Student: The target is a pentatricopeptide repeat-containing protein: MLQRGLNPDAFTFSILISRFSNLGQIEVAKKLFDKMVASGLTPSIHVYDSLLKGFSLKGEPDEIIHMLHQMAAKGIVLDSKITSTILRCICDMSEDLDLAELLPKFAEQQSKEICVPCDALLIKIQKSLHKRQTCSA

The starting design is a 76-residue minibinder: SEEIAEELEEIMDTYNFPEALIQLLQMLPYLYKIKKKNKGFSDEDYKKIKRIIRKALRKLLRMVEEEEEEEEEEEQ

Predicted structure:
């Protein structure tokens, strides 16, 4: 029979985490995730997406925030799929939470074209702040 | 604040949804950094801008969900 070596690879962890998260057994999926990280394996973006969906279904906002911070600390660049998942999580959260304070800054997408209206909005916000400072001086 | 709301509506009309969504999501922690750095940025202004961005994020989510439903129907 095969050796009893119990060191699943990253692919095996990803399948198990996704399955348990989809079954609503998020506590099992989180334990597998913790074991995956403790084994020195790097979770894929799919693993994070699965966990976020599972935590959202269970209504666990603290776990969602913690997961987002881990993603940012590991330098994960957001794609459209996980961004949609994060948005669903955020929109389901209580409005009492100060999301601007709680959310991490994610890695920049350097090869991505910059959204001109988003930059214009940031510039307008900054100009509004400068106008108020200038008037008070 | 109405000027900010109008600019957010233009973003949603001009760019494809994945691009606009990513940019707006990443603006929230940047807004907080601006608030901490700039003492002229009142708590009232901060609260108003957060509320406007949150409304824009919900509108984008509805558009993404509608687009996903259409794709599923076409694949059937």
């Amino acid at each position: 029979m095969l050796q009893r070596g119990l060191n699943p690879d990253a692919f095996t962890f990803s399948i198990l985490i996704s399955r348990f998260s989809n079954l609503g057994q998020i506590e099992v999926a989180k334990k597998l995730f913790d074991k995956m990280v403790a084994s020195g394996l790097t979770p894929s973006i799919h693993v994070y997406d699965s966990l976020l969906k599972g935590f959202s279904l269970k209504g666990e906002p603290d776990e969602i925030i913690h997961m987002l911070h881990q993603m940012a600390a590991k330098g994960i660049v957001l794609d459209s799929k996980i961004t949609s998942t994060i948005l669903r999580c955020i929109c389901d959260m209580s409005e009492d939470l100060d999301l601007a304070e709680l959310l991490p800054k994610f890695a920049e997408q350097q090869s991505k074209e910059i959204c001109v209206p988003c930059d214009a909005l940031l510039i307008k916000i900054q100009k509004s702040l400068h106008k108020r400072q200038t008037c008070s001086a | 604040s109405e000027e900010i709301a109008e600019e957010l509506e233009e973003i949603m009309d001009t760019y494809n949804f994945p691009e606009a969504l990513i940019q707006l999501l990443q603006m929230l922690p940047y807004l907080y950094k601006i608030k901490k750095k700039n003492k002229g940025f009142s708590d009232e202004d901060y609260k108003k801008i957060k509320r406007i961005i949150r409304k824009a994020l919900r509108k984008l989510l509805r558009m993404v969900e509608e687009e996903e439903e259409e794709e599923e129907e076409e694949e059937q």

How does it sit?

Tutor: Every structure and binding outcome here is computed, not measured. Binder helix 1 lies against target L121, K124 and I125. Helix 2 sets L21 against target T83 and L87, and M27 against target L121 and L122. Helix 3 covers target L87 with L57 and L61, flanked by salt bridges to target R88, E95 and D98.

Student: What is the expected effect of the binder edit R54L?

Tutor: It is expected to diminish binding. R54 rests against target E95, whereas the leucine candidate has no reliable pose. An acidic neighbour probably suits arginine better than a hydrocarbon.

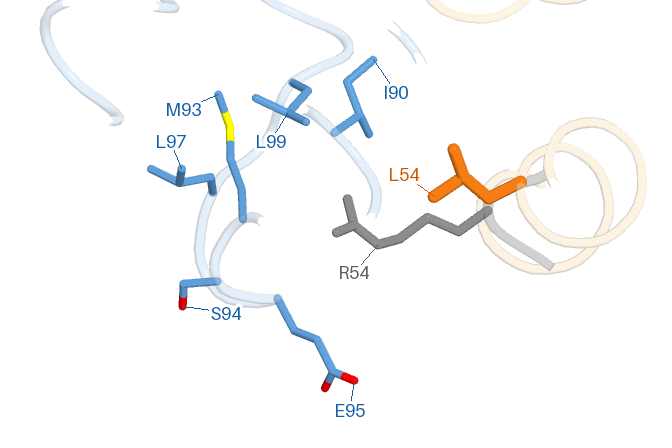
R54L near target M93, E95 and L99, with the old side chain gray, the new one orange and target residues blue. Only one of the repeated predictions is pictured each time, with dashes for its possible hydrogen bonds; some don't hold up in repeat predictions, and the text doesn't count them.

Student: Is E68L worse at binding than the baseline?

Tutor: No, it is predicted to be better, and becomes the baseline. Position 68 trades a salt bridge with target R88 for packing against S80. Binder L21 and L25 gain target I86 and I90 respectively, while some other contacts lapse. Better hydrophobic packing may outweigh the lost charge pair.

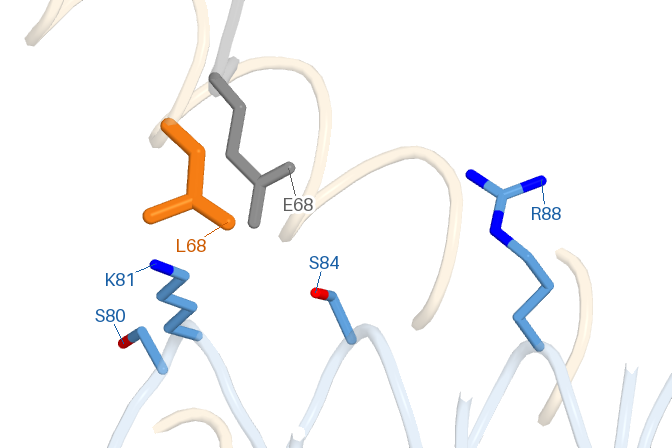
E68L near target S80, S84 and R88.

Student: Should I34D go into affinity maturation?

Tutor: It is optional; predicted binding is about the same, and the baseline stays. Isoleucine only grazes target L122, and aspartate Q126, so little seems at stake.

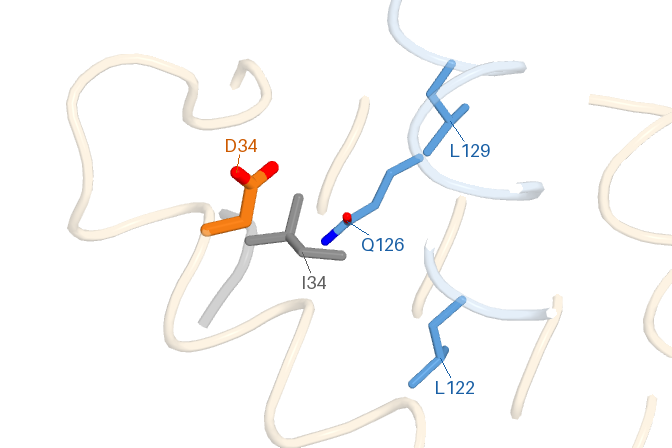
I34D near target L122, Q126 and L129.

Student: Would M27T+K50R+R54D be a gain or a loss?

Tutor: A large predicted loss, with no dependable pose. In the baseline, M27 meets target C118 and L121, K50 skims target D98, and R54 contacts target E95 and hydrogen-bonds to the M93 backbone. Aspartate might repel E95, but the edits cannot be separated.

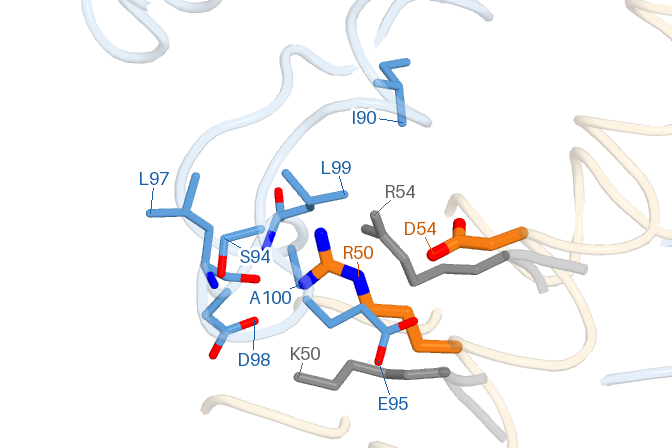
R54D and K50R near target E95 and D98, with the designs superimposed.

Student: What should L21S+P29Y+R58F do to binding?

Tutor: It is expected to diminish it greatly, and the candidate's placement is uncertain. L21 nestles against target T83, I86 and L87, P29 brushes target A100, and R58 touches target C91 and pairs with E95. Giving up both hydrophobic bulk and a salt bridge is a plausible cause.

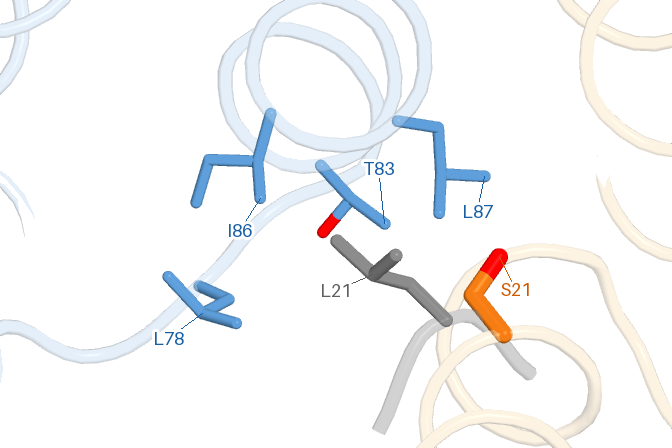
L21S near target T83, I86 and L87.

Student: Does E7A bind worse than the baseline?

Tutor: No, it is modelled as better and carries forward. Alanine keeps the contact with target L121 and drops the salt bridge to K124. The contacts don't explain the gain, though alanine's preference for helices may help.

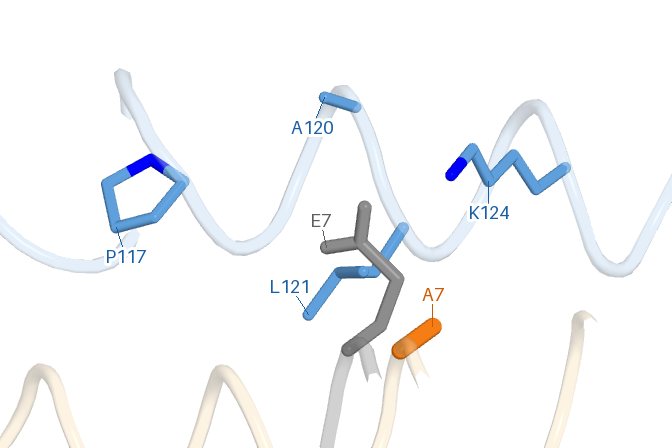
E7A near target L121 and K124.

Student: Is Q26S worth including in maturation?

Tutor: Optional, as computed binding seems unaffected; Q26 stays. Glutamine lies at the fringe of target K105 and E108, and serine is just as marginal beside A107 and I114.

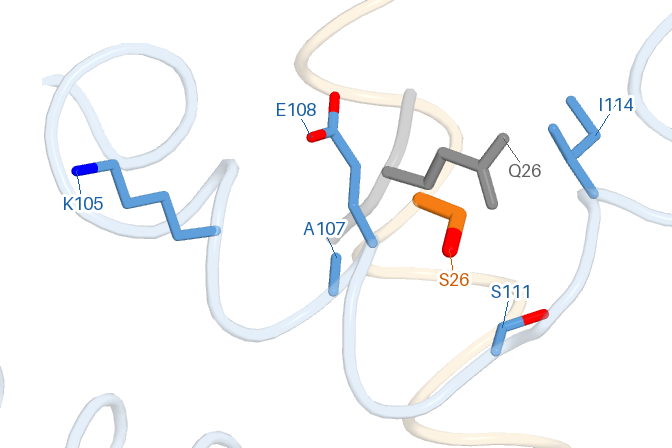
Q26S near target K105, A107, E108 and I114.

Student: Is P18L+E19T+R58Y a gain or a loss?

Tutor: A large loss in the prediction. Binder P18 sits against target L78 and D79, E19 against target Q110, and R58 against target C91. Their replacements cannot be placed reliably. Losing proline might reshape the start of helix 2, but no edit can be singled out.

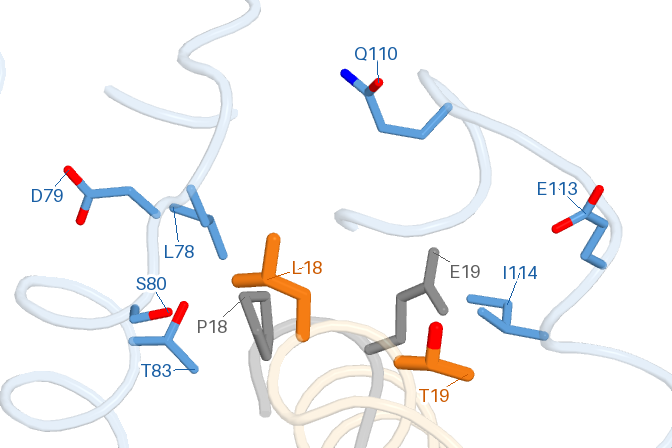
P18L and E19T near target L78, D79 and Q110.

Student: What effect is expected from P29R?

Tutor: It is expected to enhance binding, and joins the baseline. Proline hardly reaches target A100, whereas arginine hydrogen-bonds to the target's P104 backbone and lies along K105. The longer reach probably helps, as may removing a proline from within a helix.

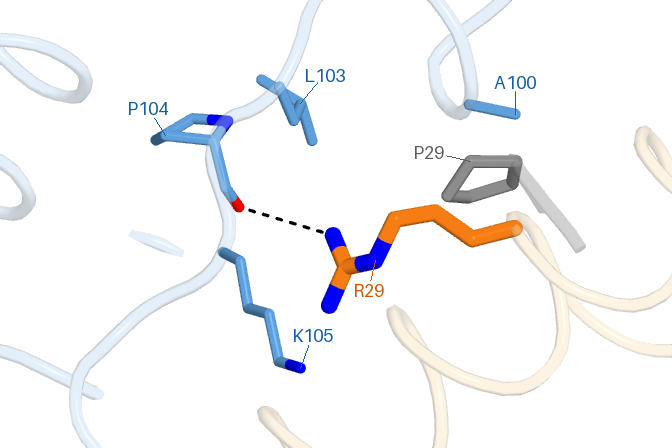
P29R near target A100, P104 and K105.

Student: Is M27V a worse binder than the baseline?

Tutor: No, it is predicted to be equivalent, and M27 stays. Both side chains contact target C118 and L121, suggesting that a smaller hydrophobic residue suffices.

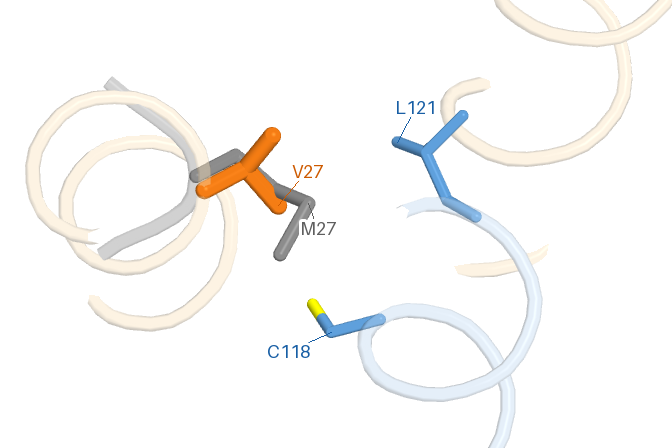
M27V near target C118 and L121.

Student: Should Y32F go forward?

Tutor: It is optional, with modelled binding about level, so Y32 remains. Phenylalanine keeps the packing against target A100 and E101 but loses the hydrogen bond to E101. The hydroxyl appears dispensable.

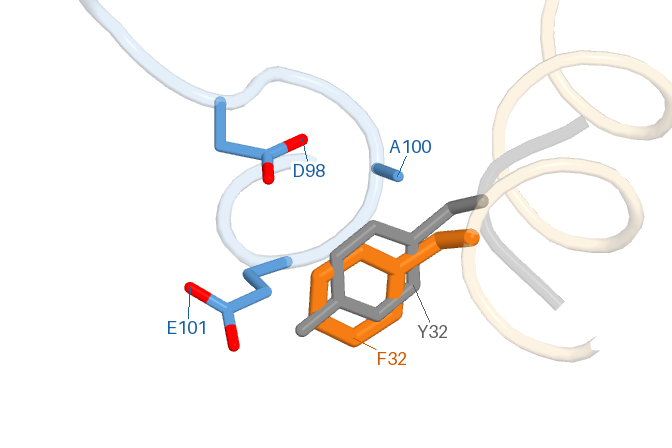
Y32F near target D98, A100 and E101.

Student: Would L21I+R58K+L68V help or hurt?

Tutor: It is predicted to hurt badly, leaving no trustworthy pose. L21 fits against target T83, I86 and L87, R58 meets target C91 and pairs with E95, and L68 now only skirts target S80, K81 and S84. The edits preserve chemical class, so shape may matter: isoleucine and valine branch nearer the backbone, and lysine offers fewer hydrogen bonds than arginine.

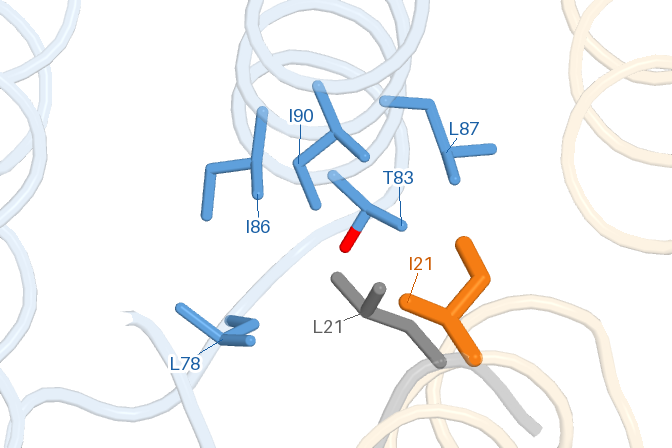
L21I near target T83, I86 and L87.

Student: How should F17Y+L21Q+Y46I affect binding?

Tutor: It is expected to weaken it sharply, with no settled pose. F17 lightly touches target S80 and T83, and Y46 hydrogen-bonds to target D98, which isoleucine's side chain cannot do. Polar glutamine at 21 may also suit target I86 and L87 poorly, although its share is unknown.

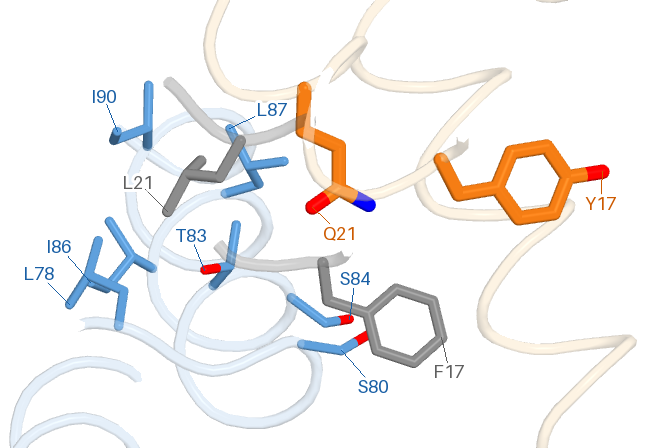
L21Q and F17Y near target S80, T83, I86 and L87.

Student: Is K33E+F41S+Y46H worse than the baseline?

Tutor: No, its predicted binding is better, and all three edits are kept. Position 33 has no stable contact before or after. F41 gives up target L129, with serine just reaching Q133, while position 46 leaves target D98 and takes over L129. Binder I11 gains target C118, and M27 gains target L122. This repacking may explain the gain, but the credit belongs to the set.

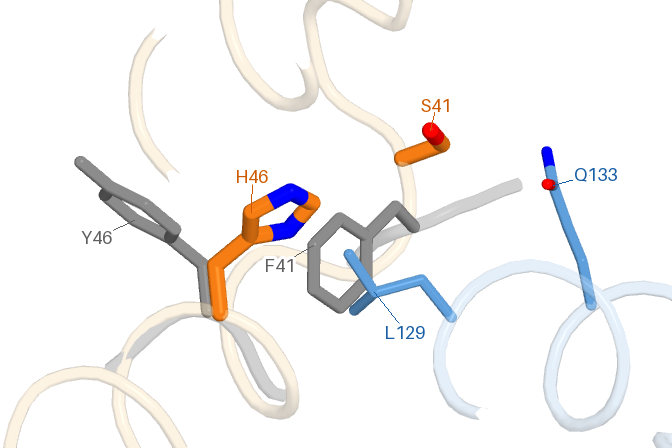
F41S and Y46H near target L129 and Q133, with the designs superimposed.

Student: Does Q23I+Q26K+I49A belong in maturation?

Tutor: No; it seems to undermine predicted binding. Position 23 keeps target C118 and adds I114, and position 26 goes from glancing contacts to packing against target A107 and C118. However, alanine at 49 loses target I125 and L129, and binder L8 and I11 lose contacts too. The lost hydrophobic packing may outweigh the additions.

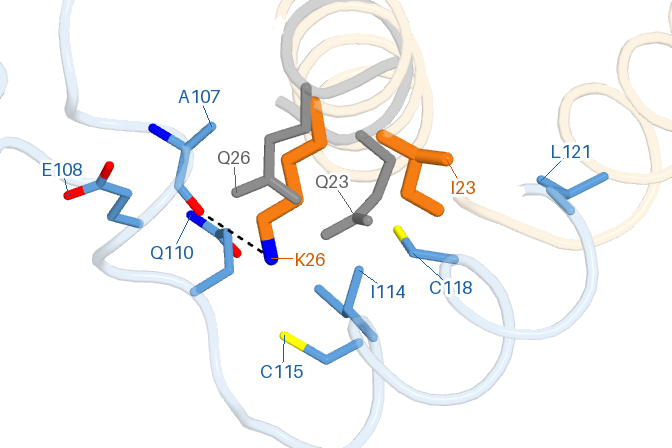
Q26K and Q23I near target A107, I114 and C118.

Student: Gain or loss for E3K+L57Q+L60F?

Tutor: A large computed loss, without a convincing pose. E3 scarcely meets target K124, but L57 and L60 both press against target L87. A polar amide and a bulkier ring could each disturb that hydrophobic fit.

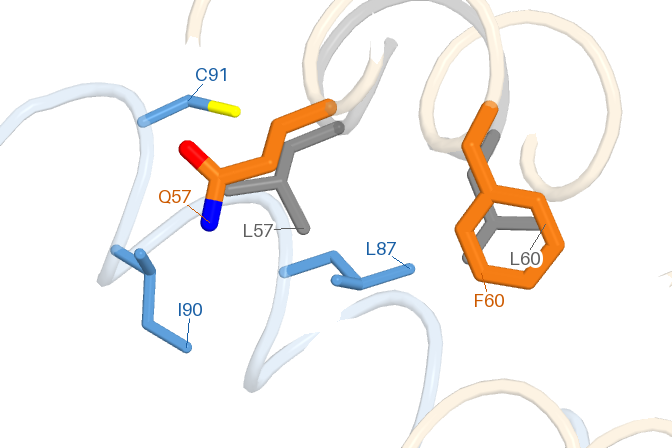
L57Q and L60F near target L87, I90 and C91.

Student: What is expected of E19Y+R54N+L61E?

Tutor: Much weaker predicted binding. Position 19 leaves the like-charged target E108 and moves its hydrogen bond from the target backbone at Q109 to I114. Asparagine at 54 loses target E95 and L99. Glutamate at 61 keeps target L87 and R88 but loses S84 and C91. Lost packing and a charge beside L87 probably outweigh any relief from repulsion.

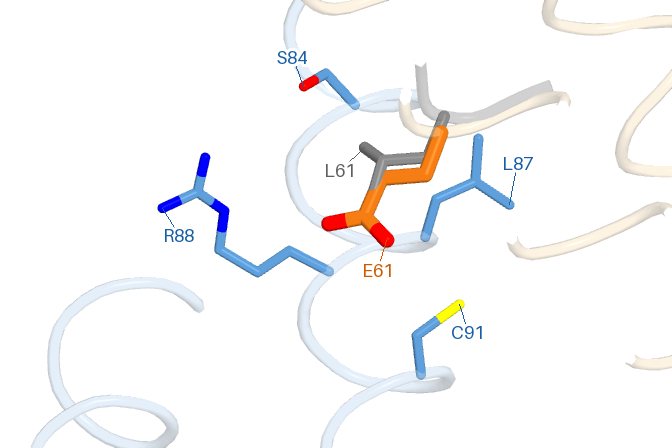
L61E near target S84, L87, R88 and C91.

Student: Is K50R alone worse than the baseline?

Tutor: Yes, it is predicted to bind worse, so K50 stays. Lysine has no persistent contact, and arginine only brushes target E95 and D98. Elsewhere, binder R54 gains hydrogen bonds to the target backbone, while E19 and I22 lose target Q109. These mixed shifts give no clear explanation.

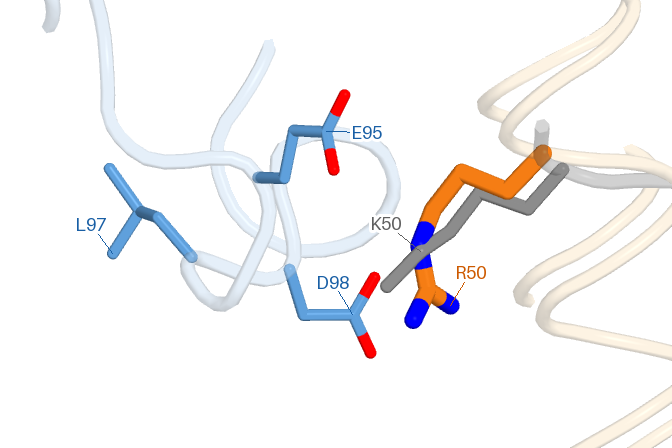
K50R near target E95, L97 and D98.

Student: Which design is best overall?

Tutor: The one carrying E7A+P29R+K33E+F41S+Y46H+E68L, predicted to bind far better than the start, with a confidently modelled interface: SEEIAEALEEIMDTYNFPEALIQLLQMLRYLYEIKKKNKGSSDEDHKKIKRIIRKALRKLLRMVEEELEEEEEEEQ

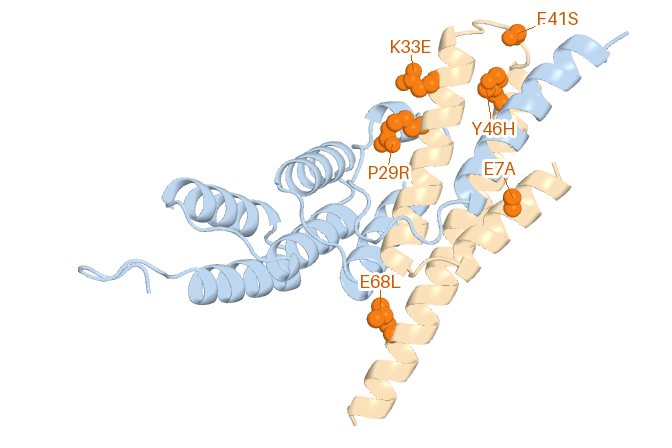
The final complex, with the target pale blue, the binder pale orange and side chains that differ from the start as orange spheres.

Student: What does this target want from a binder?

Tutor: The predictions favor hydrophobic cover on two regions of the target. Binder L21, L25, L57, L60 and L61 cover the patch formed by target I86, L87, I90 and C91. Binder A7, M27, Y30, H46 and I49 follow the target helix from L121 to L129. Around these, binder R54 meets target E95, while binder E65 and D45 form salt bridges with target R88 and R132 respectively.

They also favor alanine over glutamate at 7 and leucine over glutamate at 68, so a salt bridge is not always worth keeping. Arginine is preferred to proline at 29, although neither R29 nor L68 is a main contact in the final complex. Valine serves at 27 and phenylalanine at 32, and positions 26 and 34 tolerate polar replacements in the baselines where they are tried.

The predictions disfavor leucine at 54 and arginine at 50. They also go against candidates that replace L21 or R58, shrink I49, or put polar side chains at 57 or 61, though those warnings come only from combined edits.